# Recognition of a DUF4440 domain by a helical minibinder

The target was a DUF4440 domain-containing protein from Actinomycetota, and the sequence used may represent a single domain of it.

Target sequence: MEWEELLELEHRGWRSLCDGTGADFYGRLMTENGVMVLAHGHVFHRQNVIDSLSEAPPWRTYEITEERIIPLSESSAVLVYRGRAYREGADPVFTALMSSVYVRRGTEWALAVYQQTPVLEAVT

The binder was a helical miniprotein of 92 residues.

Starting sequence: GLDIRALPYPVQNLYALVLLMIAKHLRLRRRARDSGTDADRRAAREARRRAAEFIRQFIGAVALYSDEAEPLKRELRSALNGEGALGRRLAQ

Structure prediction before any mutation:
């Protein structure tokens, strides 16, 4: 199985959010009807994602941990993991449990759904 | 008063994006005025449409946490026209 390929695609996506190439990367990766279900409470369709990432300041770096693959068919799977995004500090500014639904189209994987479930930090 | 920094970080991030999109629209509007071309006018209108959509999304998110979303909406819509202190700052 090529499940390591999906984790590598996810890493490439996060790297694109760090180096400012996210609009190009996700614009090519997402299916035409793909969506991102984002932690701010809105669903972004493919063009919304391209538009937002064209303007978004990049993250400094990221982490992917606790990754797990859930096969759905011979040609689809969900990658579930904990994602962390960093700006200038030592602590992440954003942590989420992530679900990325990949589907096979011809010889390549494409992203159909990208969901962020925000992890709430300790409240004072 | 509504403190943006008290909102969850994803909502704060959406606010920052909205300001960048307004600034982009205002730059493109200025370019269209200077050039007079249909292509530049179309680009400015499209940028305005995108900014307006993201303003609505941001205000919808703010309303989940605060009753004070309406004054903020008015400020952002005024800024989209290049008006008010925020609009003048974003237009430069």

The site on the target drew on strand, helix and loop. Strands supplied His42, Phe44, Val93 and Phe94, a helical stretch presented the polar residues Asn48, Asp51, Ser52 and Glu55, and loops added Ala39, His40, Ala56, Pro57, Trp59 and Arg87.

Every structure and every effect on binding described here was computed rather than measured. Each mutant carried a single mutation in the best binder so far, called the incumbent, and was judged against it.

## Binder positions 9, 10, 50 and 57

With arginine 50 changed to glutamine in the binder's second helix, binding was expected to decrease relative to the incumbent, at this stage the starting design. The mutation exchanged a long, positively charged side chain for a shorter, neutral amide. Neither protein could be placed reliably on the target, so no particular contact could be held responsible. Arg50 stayed.

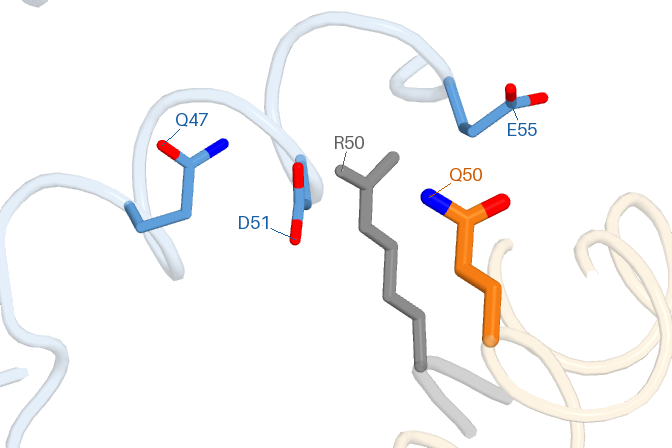
Arginine 50 to glutamine, with the old side chain in gray, the new one in orange, and the target's Gln47, Asp51 and Glu55 in blue. The close-ups each come from a single predicted structure, whose polar contacts are dashed; only those that persist from model to model count as bonds in the text.

After the mutation of tyrosine 9 to leucine, in the first helix, predicted binding was worse than that of the incumbent. Leucine kept the position hydrophobic but gave up an aromatic ring and a hydroxyl capable of hydrogen bonding. The binding geometry was again uncertain, leaving open which loss mattered, and the tyrosine was retained.

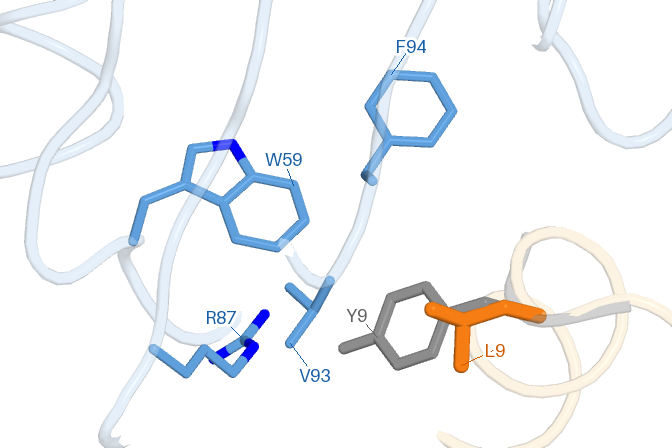
Tyrosine 9 to leucine, shown with the target's Trp59, Arg87, Val93 and Phe94.

The neighbouring mutant, proline 10 to alanine, was predicted to underperform the incumbent. Alanine generally suits a helix, although proline is often accommodated in the first turn, where its ring restrains the backbone. Without a dependable model of either complex, the result could not be traced to the interface. Pro10 was kept.

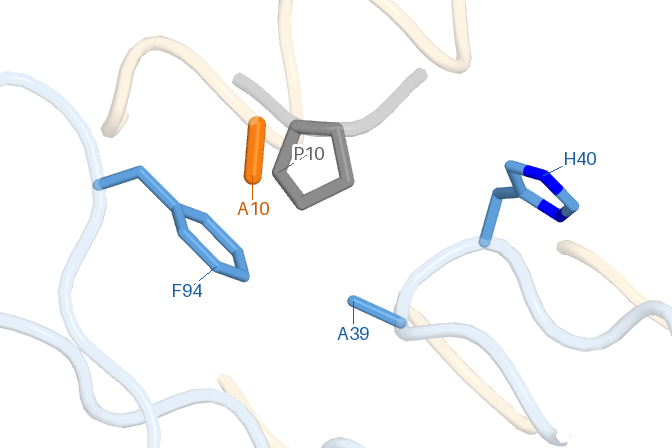
Proline 10 to alanine, shown with the target's Ala39, His40 and Phe94.

When arginine 50 was changed to asparagine, binding was expected to fall below that of the incumbent. This mutant also lacked a well-defined position on the target. Both neutral amides had now fared worse than arginine, which suggested that its length or charge was useful, though no contacts were available to test the idea.

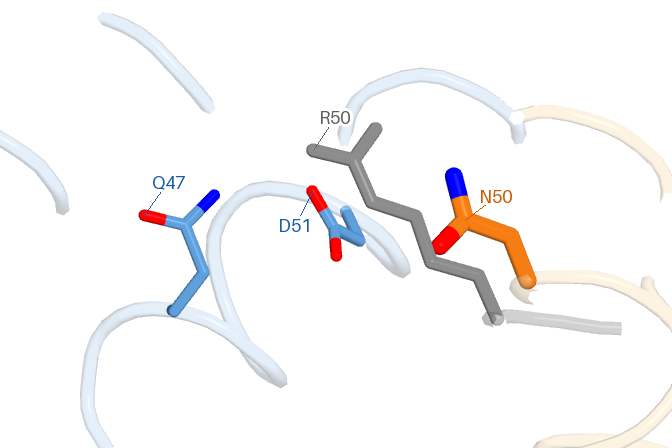
Arginine 50 to asparagine, shown with the target's Gln47 and Asp51.

After the mutation of glutamine 57 to methionine, in the second helix, predicted binding was far better than that of the incumbent. Where the starting design had no settled placement, this mutant did. Met57 lay against the target's His42 and Phe44, and its backbone formed a hydrogen bond to His42. A flexible, nonpolar thioether probably suited these aromatic strand residues better than a polar amide, which is costly to remove from water. The mutant became the incumbent.

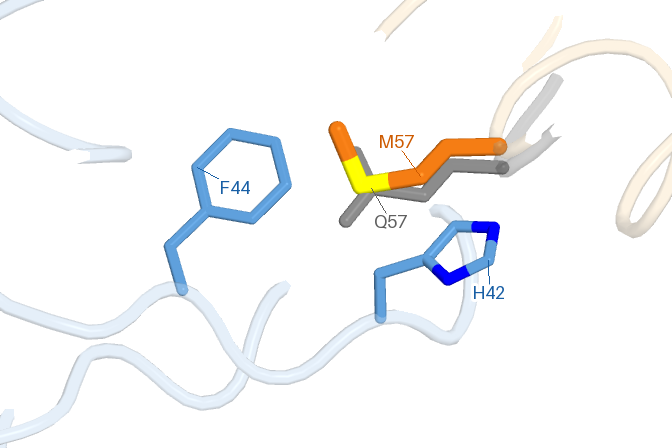
Glutamine 57 to methionine, shown with the target's His42 and Phe44.

## The target's polar helix and the loops around it

The leucine 20 to asparagine mutant was predicted to outperform the incumbent. In the binder's first helix, Leu20 had rested against the target's Pro57, whereas Asn20 made a hydrogen bond to the backbone of the target's Glu55. Elsewhere, the binder's Met21 gained contact with the target's Asp51, and its Phe54 with the target's Asn48. A directional polar bond may have seated the binder more favorably than the hydrophobic contact it replaced. Asn20 was carried forward with Met57.

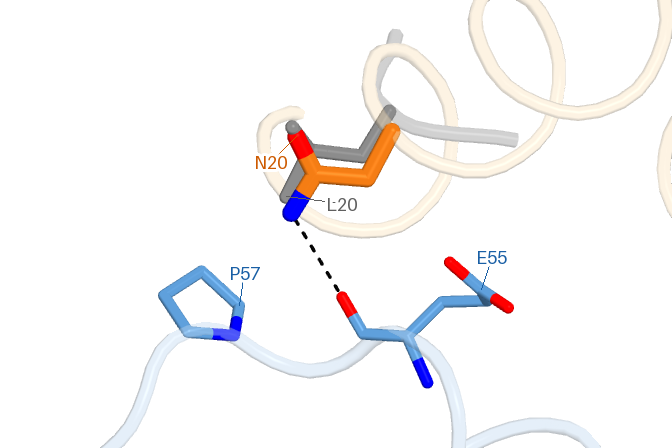
Leucine 20 to asparagine, shown with the target's Glu55 and Pro57.

With leucine 17 changed to tyrosine, one turn earlier in the same helix, binding was expected to decrease sharply. Leu17 had met the target's Ser52 and Glu55. Tyrosine kept Ser52, left Glu55 and reached Ala56 and Pro57, while the binder's Ala16 and Asn20 came to lie against the target's Pro57 and Glu55, respectively. Despite this wider reach, the large phenolic ring was probably a poor fit for a space suited to an aliphatic side chain. The mutation was dropped.

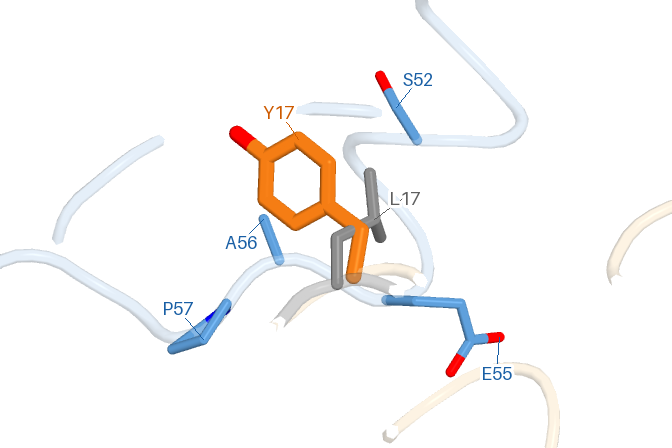
Leucine 17 to tyrosine, shown with the target's Ser52, Glu55, Ala56 and Pro57.

After phenylalanine 54 was changed to histidine, in the second helix, modelled binding was worse than that of the incumbent. The phenyl ring had bridged the target's strand residue Phe44 and its helical residues Asn48, Asp51 and Ser52. Histidine only grazed Phe44 and Ser52. A smaller, more polar ring evidently could not fill the same space, and Phe54 stayed.

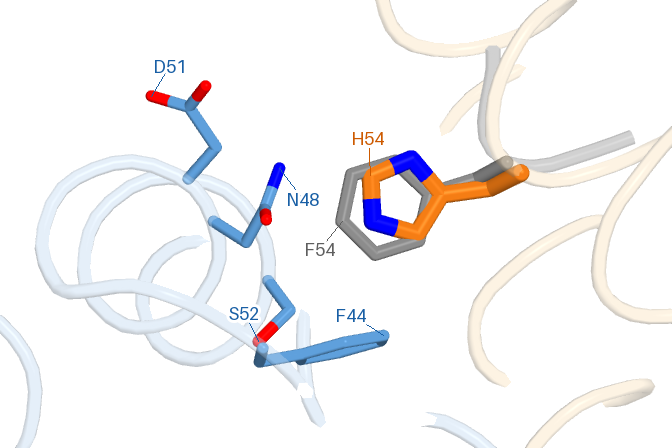
Phenylalanine 54 to histidine, shown with the target's Phe44, Asn48, Asp51 and Ser52.

The leucine 14 to valine mutant was predicted to underperform the incumbent by a wide margin. At this position in the first helix, both side chains lay against the target's loop residue His40, so the contacts did not explain the loss. Valine's shorter reach, or its branching close to the backbone, may have spoiled the fit. Leucine was retained.

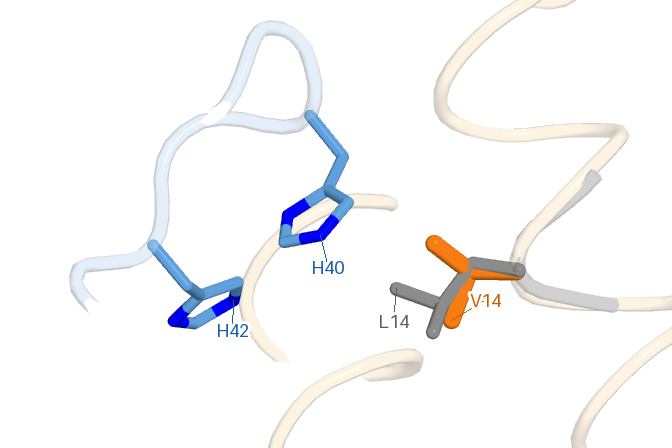
Leucine 14 to valine, shown with the target's His40 and His42.

## Along the binder's second helix

Once phenylalanine 54 was changed to methionine, binding was expected to weaken relative to the incumbent. Methionine still met the target's Phe44 but no longer reached Asn48, Asp51 or Ser52. The binder's Met21 also lost contact with Asp51, and its Glu53 lost both a hydrogen bond to Asn48 and a close, potentially repulsive approach to Asp51. Hydrophobicity alone seemed insufficient to engage the target's helix, and the incumbent stood.

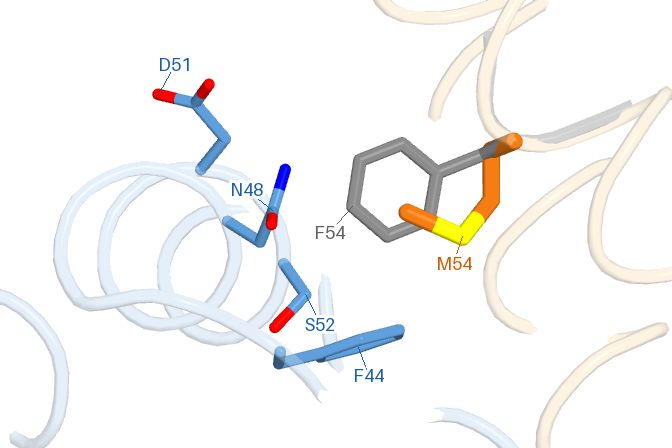
Phenylalanine 54 to methionine, shown with the target's Phe44, Asn48, Asp51 and Ser52.

After the mutation of alanine 61 to serine, predicted binding was on par with that of the incumbent. Alanine had only brushed the target's His40 and His42, while serine formed hydrogen bonds to the backbone of His40 and to His42. These bonds may merely have repaid the cost of taking a hydroxyl out of water. The mutation was not carried forward.

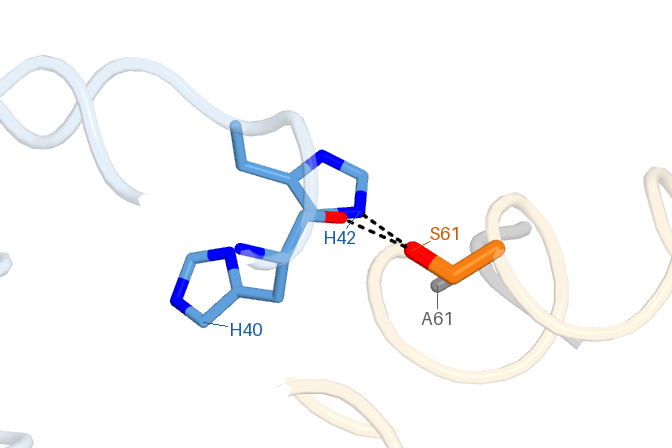
Alanine 61 to serine, shown with the target's His40 and His42.

The glutamate 53 to lysine mutant roughly paralleled the incumbent in computed binding. Glu53 had been hydrogen bonded to the target's Asn48 while sitting near the like charge of its Asp51. Lysine made only glancing contact with either, and the binder's Met21 lost its contact with Asp51. Relief from repulsion plausibly offset the lost interactions. Glu53 remained.

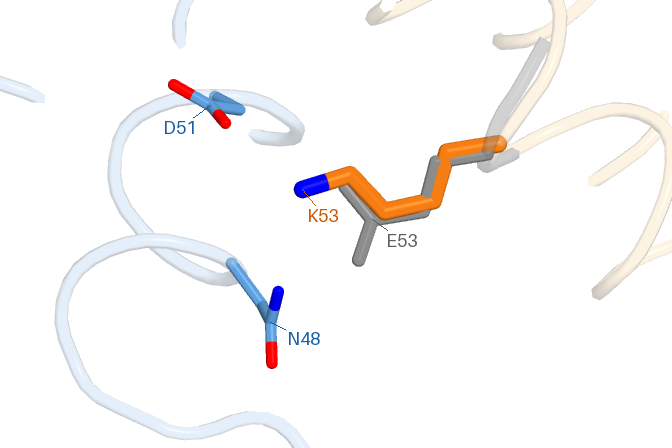
Glutamate 53 to lysine, shown with the target's Asn48 and Asp51.

## Along the binder's first helix

With leucine 17 changed to isoleucine, binding was expected to increase relative to the incumbent. Isoleucine preserved the contacts with the target's Ser52 and Glu55 and added Ala56. The binder's Val11 and Ala16 gained contact with the target's His40 and Pro57, respectively, although its Lys24 no longer lay snugly against Glu55.

Tyrosine at this position had also reached Ala56 and brought Ala16 to Pro57, so those contacts alone could not account for the gain. More likely, isoleucine offered a better shape without added bulk. Ile17 joined Asn20 and Met57 in the incumbent.

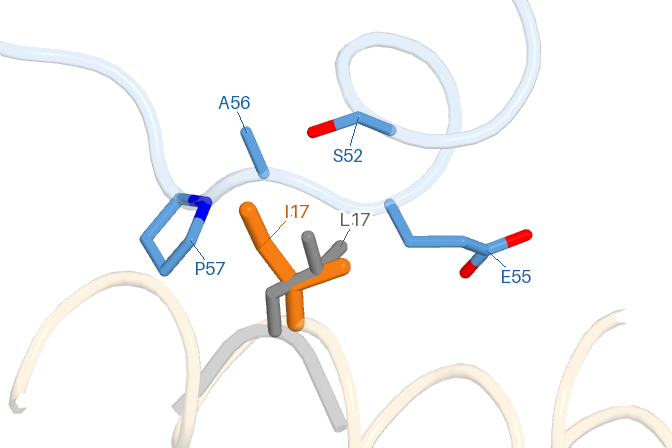
Leucine 17 to isoleucine, shown with the target's Ser52, Glu55, Ala56 and Pro57.

After leucine 14 was changed to serine, predicted binding was worse than that of the new incumbent. The small polar side chain scarcely reached the target's His40, and the binder's Val11 lost its contact with the same residue. The histidine was thus left with less nonpolar cover, which may have contributed to the decline. Leu14 was kept.

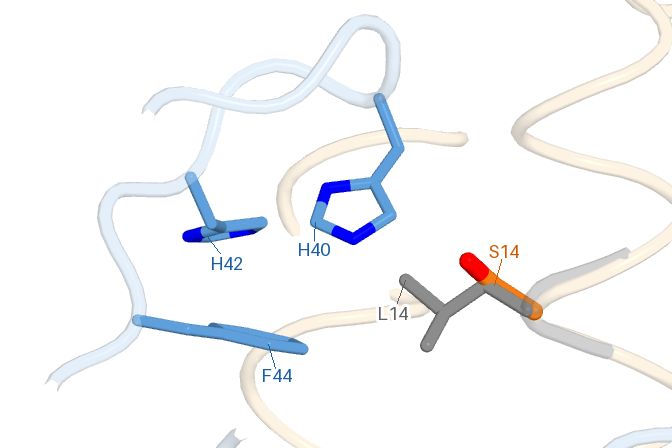
Leucine 14 to serine, shown with the target's His40, His42 and Phe44.

The asparagine 20 to aspartate mutant was predicted to fall short of the incumbent. Aspartate lay against the target's Glu55, but the hydrogen bond to that residue's backbone was gone and negative charges now stood close together. The two side chains are nearly identical in shape, so the likely cause was the exchange of a neutral hydrogen-bond donor for a carboxylate beside an acidic partner. Asn20 stayed.

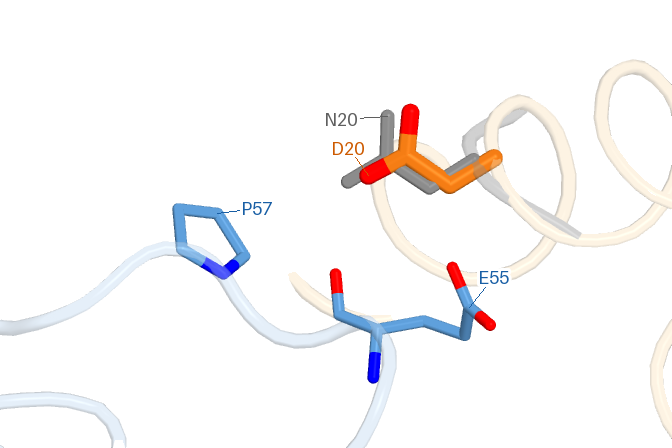
Asparagine 20 to aspartate, shown with the target's Glu55 and Pro57.

When leucine 14 was changed to asparagine, binding was expected to drop far below that of the incumbent. Asparagine still touched the target's His40, but the binder's Val11 no longer did. In the second helix, Glu53 lost its hydrogen bond to the target's Asn48, and Phe54 lost contact with that residue too. A polar group here may have disturbed the seating of both helices. Taken with valine and serine, the result suggested that leucine's shape and nonpolar character both mattered, and it was retained.

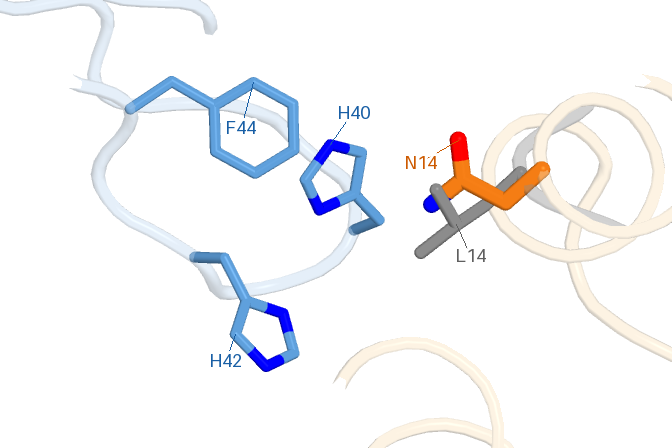
Leucine 14 to asparagine, shown with the target's His40, His42 and Phe44.

## Opposite the target's Phe44, and the binder's third helix

After the mutation of phenylalanine 54 to isoleucine, modelled binding was poorer than that of the incumbent. Like methionine, isoleucine held on to the target's Phe44 but gave up Asn48, Asp51 and Ser52. Added contact between the binder's Asn20 and the target's Glu55 did not make up the difference. An aliphatic group apparently lacked the breadth to span strand and helix, and the mutant was set aside.

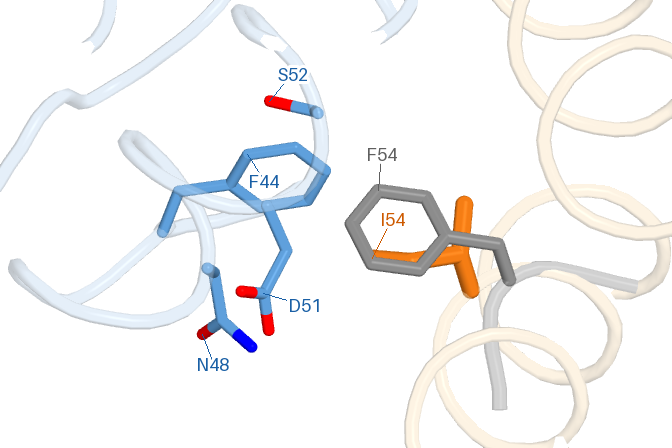
Phenylalanine 54 to isoleucine, shown with the target's Phe44, Asn48, Asp51 and Ser52.

The phenylalanine 54 to threonine mutant underperformed the incumbent in predicted binding. Small and polar, threonine made no persistent contact with the target where phenylalanine had joined Phe44 to the polar helix. As with histidine, methionine and isoleucine, the simplest reading was that this space favored a broad, nonpolar ring. Phe54 remained.

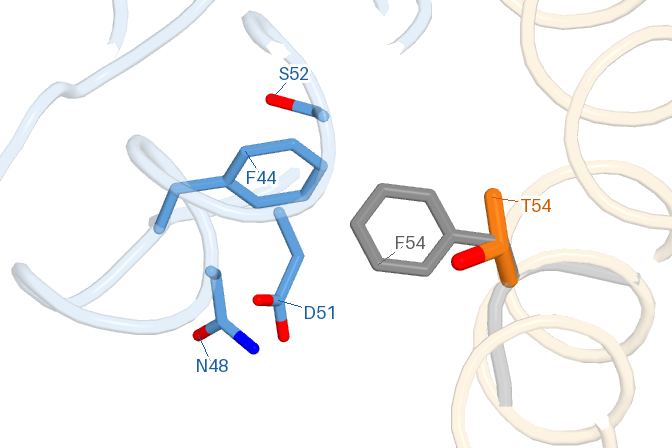
Phenylalanine 54 to threonine, shown with the target's Phe44, Asn48, Asp51 and Ser52.

With arginine 74 changed to aspartate, in the third helix, binding was expected to stay about level with the incumbent. Neither side chain engaged the target in any lasting way, which was probably why even a reversal of charge made little difference. The mutation was not adopted.

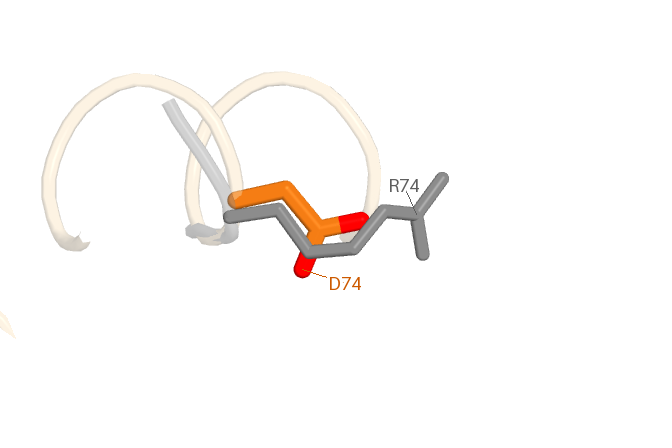
Arginine 74 to aspartate, with no target residue near enough to be drawn.

## The assembled interface

The best design overall carried three mutations: glutamine 57 to methionine, leucine 20 to asparagine and leucine 17 to isoleucine. It was predicted to bind far better than the starting design, and its modelled interface was well defined.

Final sequence: GLDIRALPYPVQNLYAIVLNMIAKHLRLRRRARDSGTDADRRAAREARRRAAEFIRMFIGAVALYSDEAEPLKRELRSALNGEGALGRRLAQ

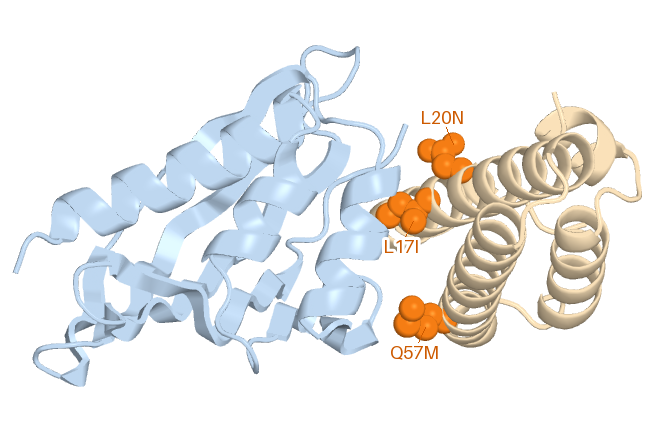
The whole final complex, with the target in pale blue, the binder in pale orange, and side chains that differ from the start as orange spheres.

The predictions favored a binder that presented closely fitted nonpolar side chains from two helices. On the second helix, these were methionine at 57, against the target's His42 and Phe44, and phenylalanine at 54, between Phe44 and the polar helix. On the first, they were leucine at 14, against the target's His40, and isoleucine at 17, against its Ser52, Glu55 and Ala56. Beside them, position 20 was best served by a neutral amide bonded to the backbone of Glu55.

The predictions also favored keeping the binder's Tyr9, Pro10 and Arg50, and the final model suggested why. Tyr9 lay against the target's Trp59 and Val93 and was hydrogen bonded to Arg87, Pro10 nestled among the target's Ala39, His40 and Phe94, and Arg50 rested against its Asp51. A hydrogen bond from the binder's Asn13 to Arg87 and a salt bridge from its Lys24 to Glu55 were also present, though neither binder position was varied.

The changes to avoid, by the same predictions, were a bulky aromatic at binder position 17, a shorter or polar residue at 14, a negative charge at 20 and loss of the phenyl ring at 54. Extra hydrogen bonds at 61 and charge reversals at 53 or 74 brought no clear computed advantage.